The target is a DinB-like domain-containing protein from an unclassified Paenibacillus.

Target sequence: MMQSLTEETGDRKYSPGKWSIKEVLGHVADTERIMAYRMLCIARGDRTPLPGYDENEYMAGASFAASGLSDILKDYSAVRCSTLTLLRGIMEEAWLRTGTANNGLISARALAAIIAGHERHHIHIIQERYLSIV

Starting minibinder sequence: MSDEDYKEILRILYVKNPKLIKKLAKEDYKQFKKSFPGENDSWFVEFLLELYGADSDIKPNMTAEEFKKWLESDD

A model of the two together, with the target as the first chain:
Amino acid sequence: MMQSLTEETGDRKYSPGKWSIKEVLGHVADTERIMAYRMLCIARGDRTPLPGYDENEYMAGASFAASGLSDILKDYSAVRCSTLTLLRGIMEEAWLRTGTANNGLISARALAAIIAGHERHHIHIIQERYLSIV
Amino acid sequence: MSDEDYKEILRILYVKNPKLIKKLAKEDYKQFKKSFPGENDSWFVEFLLELYGADSDIKPNMTAEEFKKWLESDD
């Protein structure tokens, strides 16, 4: 799917006021970095409370619309590679460790699930609403 | 993410223990709701069903709607 995207398609929005494909992909990469950082800390036994974040503030502070699609996809791939190598190194007992993020109890395991499910969700939206792949 | 990357994440997170599956499924859902308050949760419920549903005693043929109701219950 991502290999078939072009710079023109990357600027596509399915509705006024919605993010472009580039912005969605950037959001997924931003979210993965944050969730992977939380996952790292918690899996390592660091119980320091971790802050929440506001995805709209991150989008407003980002320049995804001004970025090339190829650069966004490069970053997206690099983030995923980092996530996978982190995942592979987490031992079974570490997955069950918990910490506090956004004032809520969360495990390293739940963060990995969120990373995978969140991307799957946004990829499905891109395919269904932006690209109309039937 | 490639299908291979996704499958690797599922494999790493895979659990065989039915009692542990029940605990983890409900905890994962509660933690998601806390981290993403007000967000549509259907995609996460579907992911959890894929991750946990095959080898649990939570009824492997459960729909996503039935699974969500179970996730929200105290049983």

All structures here are modeled, so every effect on binding is a prediction rather than a measurement.

## Candidate 1

The starting design is the first template. In its first helix, Glu8 packs against the target's Arg88 and forms a salt bridge with it. Is Glu8 to Arg a predicted gain, loss or wash?

A loss. The new arginine sits near Arg88, and binder Ile9 loses contact with target Leu84. Turning attraction into repulsion is the likely cause.

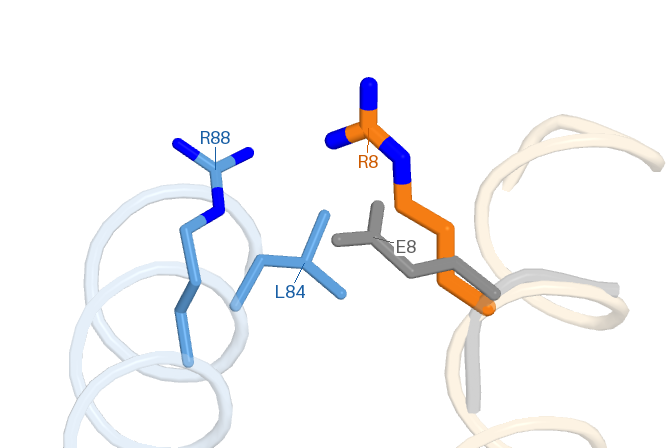
Glu8 to Arg near target Leu84 and Arg88, with the old side chain gray, the new one orange and target residues blue. Only one of the repeated predictions is pictured each time, with dashes for its possible hydrogen bonds; the text counts only contacts that most of the models share.

## Candidate 2

Binder Ile9 rests on target Leu84, Leu87 and Ala116, while Phe32, in the second helix, grazes target Ile114. Is Ile9 to Leu with Phe32 to Trp likely to gain or lose affinity?

It is predicted to lose affinity. Leu9 keeps only Leu87, and its binder neighbors shed contacts too. Trp32 reaches target Gly117 and His118, and new hydrogen bonds form nearby, but these gains may not offset the looser first helix.

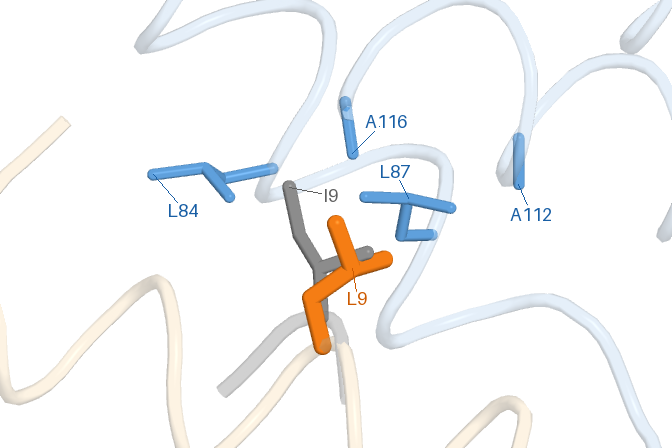
Ile9 to Leu, with target Leu84, Leu87, Ala112 and Ala116.

## Candidate 3

Binder Leu13 touches target Trp95, Arg109 and Ala112, with a backbone hydrogen bond to Arg109. Phe47, in the third helix, covers target Ala113, Ala116 and Gly117. Does predicted binding survive Leu13 to Tyr and Phe47 to His intact?

No, it weakens. His47 keeps the old contacts and hydrogen-bonds to Ala113's backbone. Tyr13 packs on Arg109 and Ala113 but gives up Trp95 and Ala112. The ring may fit poorly, though either mutation could be responsible.

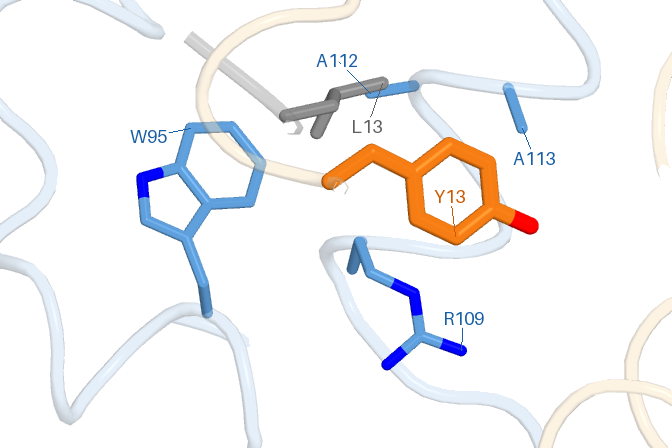
Leu13 to Tyr, with target Trp95, Arg109, Ala112 and Ala113.

## Candidate 4

Binder Glu8 pairs with target Arg88, and Phe47 lies over target Ala113, Ala116 and Gly117. How does predicted affinity change with Glu8 to Ser and Phe47 to Tyr?

It falls. Ser8 makes no lasting contact. Tyr47 keeps its patch and adds target Arg120, which binder Tyr6 stops touching. The missing salt bridge is a plausible cause.

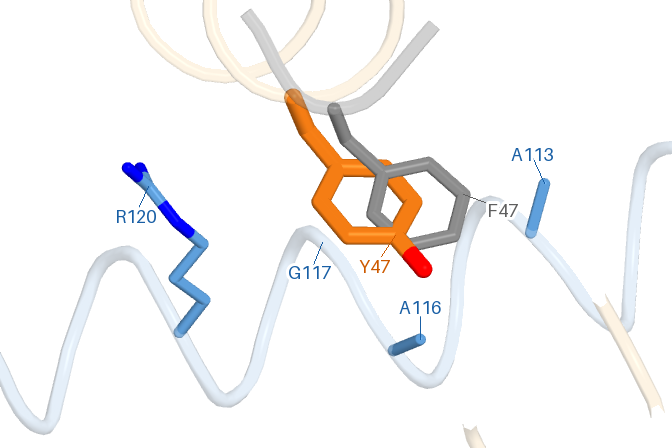
Phe47 to Tyr, with target Ala113, Ala116, Gly117 and Arg120.

## Candidate 5

Binder Tyr6, in the first helix, leans on target Ala116 and Arg120. Phe44, in the third, meets target Ala113 and Ile114. Does Tyr6 to Pro with Phe44 to Tyr improve predicted binding?

No, it is a large regression. Pro6 only brushes target Arg80 and Glu119, and Tyr44 keeps just Ile114. Proline removes an aromatic surface and may distort the helix, while the added hydroxyl at 44 may suit its nonpolar surroundings poorly.

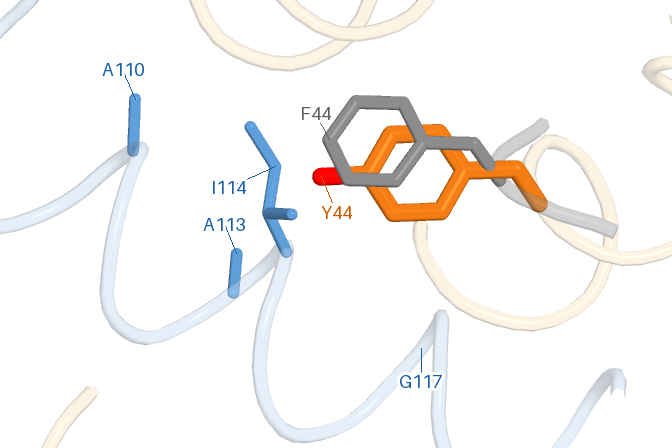
Phe44 to Tyr, with target Ala110, Ala113, Ile114 and Gly117.

## Candidate 6

The binder's terminal Met1 packs on target Arg80 and Glu119, while Leu13 nestles against target Trp95, Arg109 and Ala112. Good or bad for predicted binding: Met1 to Phe and Leu13 to Asn?

Very bad. Phe1 finds target Arg80, Ile115 and Ala116 and retains a backbone hydrogen bond to Glu119. Asn13 hydrogen-bonds to Arg109 but loses its packing, and Glu8's salt bridge disappears. A small polar group probably cannot replace leucine's hydrophobic surface.

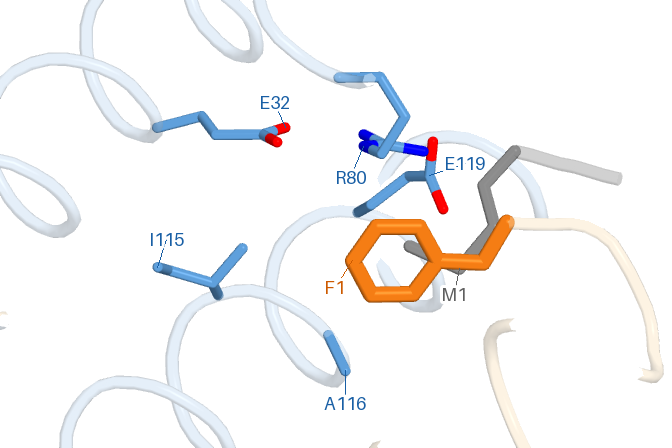
Met1 to Phe, with target Glu32, Arg80, Ile115, Ala116 and Glu119.

## Candidate 7

Binder Glu8 bridges to target Arg88, and Leu13 sits by target Trp95, Arg109 and Ala112. Are Glu8 to Pro and Leu13 to Arg together a predicted gain, loss or wash?

A heavy loss. The model finds no reliable placement for the binder, so new contacts cannot be read. Proline could disrupt the helix, and arginine would bring positive charge close to Arg109.

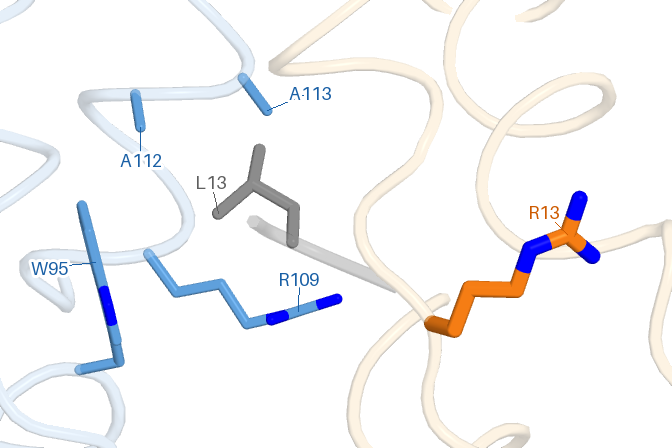
Leu13 to Arg, overlaid on the template's pose, with target Trp95, Arg109, Ala112 and Ala113.

## Candidate 8

Binder Ile9 spans target Leu84, Leu87 and Ala116. Should Ile9 to Ala be expected to gain or lose affinity?

It is expected to lose affinity. Ala9 holds no steady contact, and binder Leu13 slips off target Trp95. Since the similarly sized leucine also lost contacts here in candidate 2, both bulk and shape seem to matter.

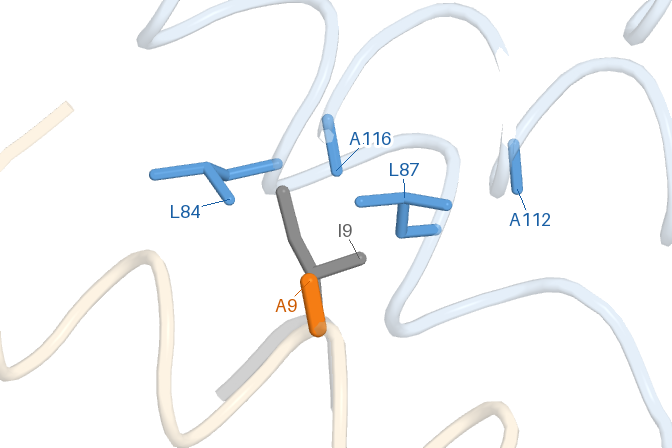
Ile9 to Ala, with target Leu84, Leu87, Ala112 and Ala116.

## Candidate 9

Binder Phe32 has only glancing contact with target Ile114. Does modeled binding come through Phe32 to Pro intact?

No, it weakens sharply. Pro32 makes no stable contact, but so small a loss hardly explains the result. Proline lacks the backbone NH that a helix needs, so it may deform the second helix.

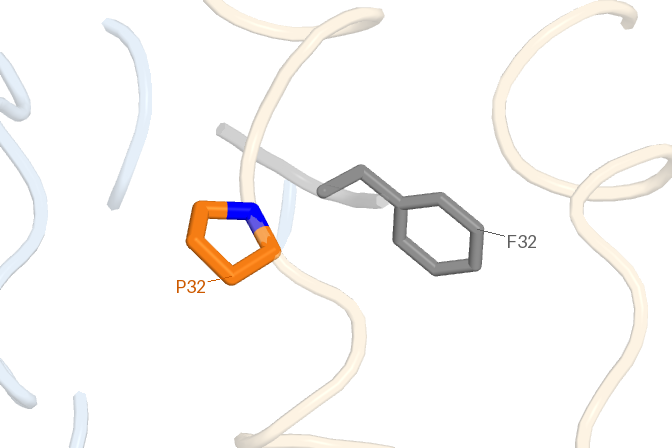
Phe32 to Pro, with the old binder laid onto the new pose and no target residue close enough to draw.

## Candidate 10

Binder Met1 contacts target Arg80 and Glu119, and Ile12, in the first helix, packs on target Leu87 and Trp95. What happens to predicted affinity with Met1 to Ile and Ile12 to Glu?

It falls. Neither new residue settles on the target, the binder shifts, and Glu8 loses its salt bridge. A carboxylate is probably unwelcome on the Leu87 and Trp95 patch, although Ile1 may contribute.

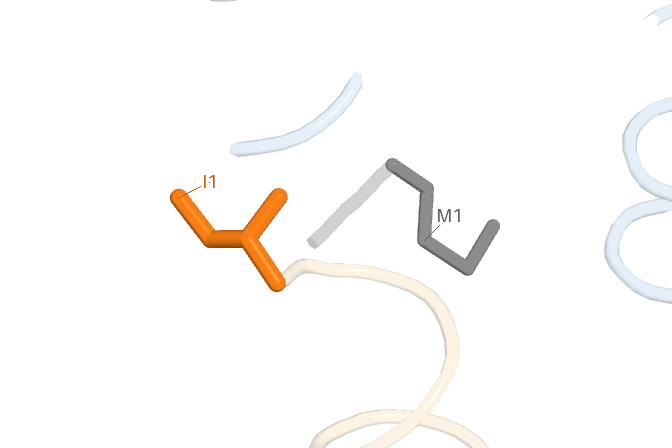
Met1 to Ile, with the old binder laid onto the new pose and no target residue close enough to draw.

## Candidate 11

Binder Ser35, at the end of the second helix, lightly touches target Asn102 and Ile106. Does Ser35 to Thr improve predicted binding?

Yes, it does, and this candidate becomes the template. Thr35 packs on target Ala101 and Ile106 and makes a backbone hydrogen bond to Asn102. The extra methyl group probably fills a small gap.

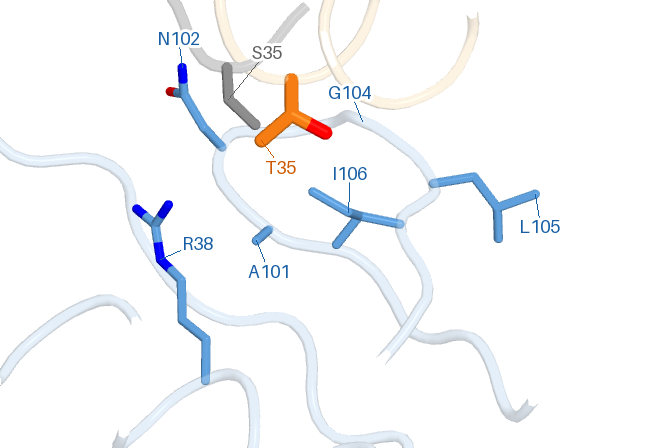
Ser35 to Thr, with target Arg38, Ala101, Asn102, Gly104, Leu105 and Ile106.

## Candidate 12

Neither binder Glu39, in a loop, nor Pro60, in the fourth helix, steadily touches the target in this template. Good or bad for predicted binding: Glu39 to Gln and Pro60 to Lys?

Good, and both join Thr35 in the template. Neither new residue makes a steady contact, so contacts do not explain the gain. Glu39 lay near target Glu55 in the starting model, so removing its charge may ease repulsion. Replacing proline might also steady the fourth helix.

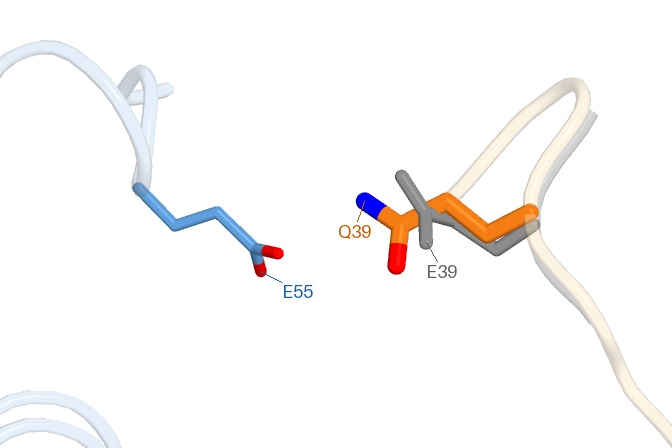
Glu39 to Gln, with target Glu55.

## Candidate 13

Binder Glu8 still pairs with target Arg88. Leu13 now packs on target Trp95, Arg109, Ala112 and Ala113. Predicted gain, loss or wash for Glu8 to Arg with Leu13 to Ile?

A large loss. Arg8 again faces a like charge, Ile13 loses both packing and hydrogen bonding with Arg109, and binder Thr35 lets go of target Ala101 and Asn102. Isoleucine's different branching may compound the repulsion seen in candidate 1.

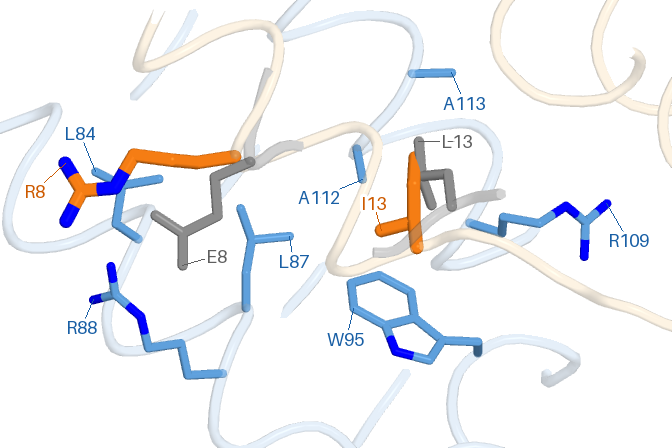
Leu13 to Ile and Glu8 to Arg, with target residues including Arg88, Trp95 and Arg109.

## Candidate 14

Binder Glu8 forms its salt bridge with target Arg88, while Gln39 has no regular partner. Is Glu8 to Leu with Gln39 to His likely to gain or lose affinity?

It is predicted to lose a great deal. Leu8 packs on Arg88, and His39 just skims target Glu55. Packing alone seems a poor substitute for charge pairing, though His39 may share the blame.

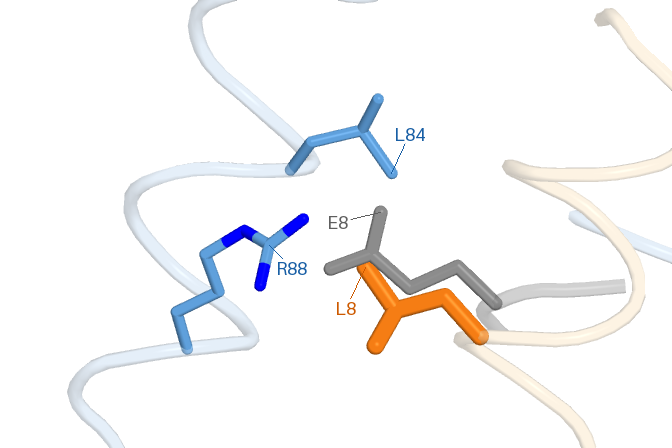
Glu8 to Leu, with target Leu84 and Arg88.

## Candidate 15

Binder Glu8 engages target Arg88, and Leu13 contacts target Trp95, Arg109, Ala112 and Ala113. Is predicted binding preserved after Glu8 to Tyr and Leu13 to Tyr?

No, it drops steeply. Neither tyrosine holds a contact, and binder Ile9 loses target Leu84 and Ala116. The rings may keep the first helix from seating, and a new salt bridge from binder Glu50 to target Arg120 does not compensate.

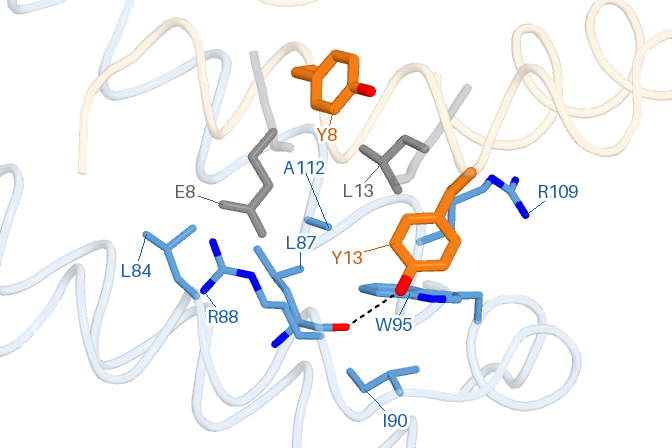
Leu13 to Tyr and Glu8 to Tyr, with target residues including Arg88, Trp95 and Arg109.

## Candidate 16

In the binder's second helix, Asp28 forms a salt bridge with target Arg109, and Lys34 brushes target Asn102 and Gly104. How does predicted affinity respond to Asp28 to Glu and Lys34 to Glu?

It rises, and both mutations enter the template. Glu28 keeps the salt bridge and adds packing on target Ala110, probably through its longer reach. Glu34 hydrogen-bonds to the backbone of target Leu105. Binder Tyr52 stops packing on Arg109 but still hydrogen-bonds to it. Either mutation could account for the gain.

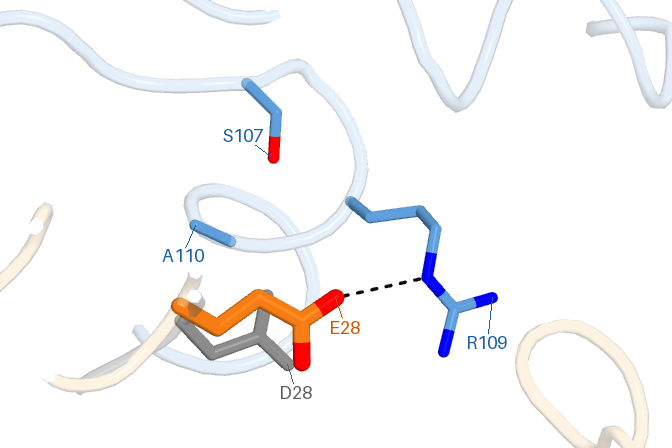
Asp28 to Glu, with target Ser107, Arg109 and Ala110.

## What this target wants

Candidate 16 is the best design, carrying Glu28, Glu34, Thr35, Gln39 and Lys60. Its modeled interface is confident, and it is predicted to bind far better than the start.

Final sequence: MSDEDYKEILRILYVKNPKLIKKLAKEEYKQFKETFPGQNDSWFVEFLLELYGADSDIKKNMTAEEFKKWLESDD

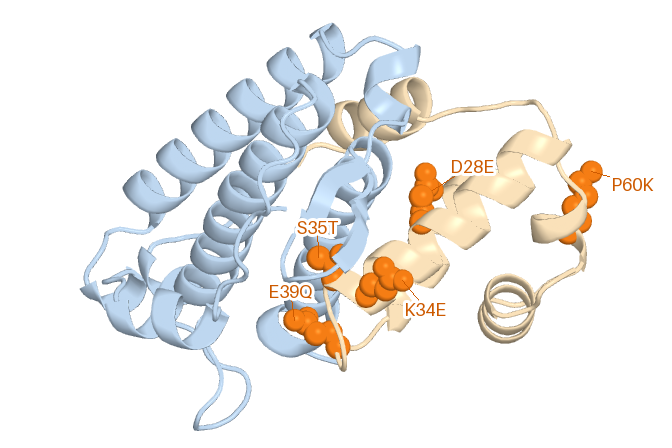
The final complex, with the target pale blue, the binder pale orange and mutated side chains as orange spheres.

The predictions favor a first helix with Ile9, Ile12 and Leu13 against the hydrophobic surface around target Leu84, Leu87 and Trp95, flanked by Met1, Tyr6 and an acidic Glu8 for target Arg88. Binder Trp43, Phe44 and Phe47 supply aromatic cover for the target helix from Ala113 to His121, although Trp43 is never varied.

In the second helix, the models favor an acid at 28 for target Arg109 and threonine at 35 for target Ala101 and Ile106, with Gln31 and Glu34 hydrogen-bonding to the target strand around Leu105 and Ser107. Glu28 and Glu34 are supported only as a pair, as are Gln39 and Lys60.

The predictions argue against positive charge at binder position 8, shrinking Ile9, and introducing proline into the contact helices. They also disfavor polar or bulky replacements at 12 and 13, though those appear only alongside other mutations.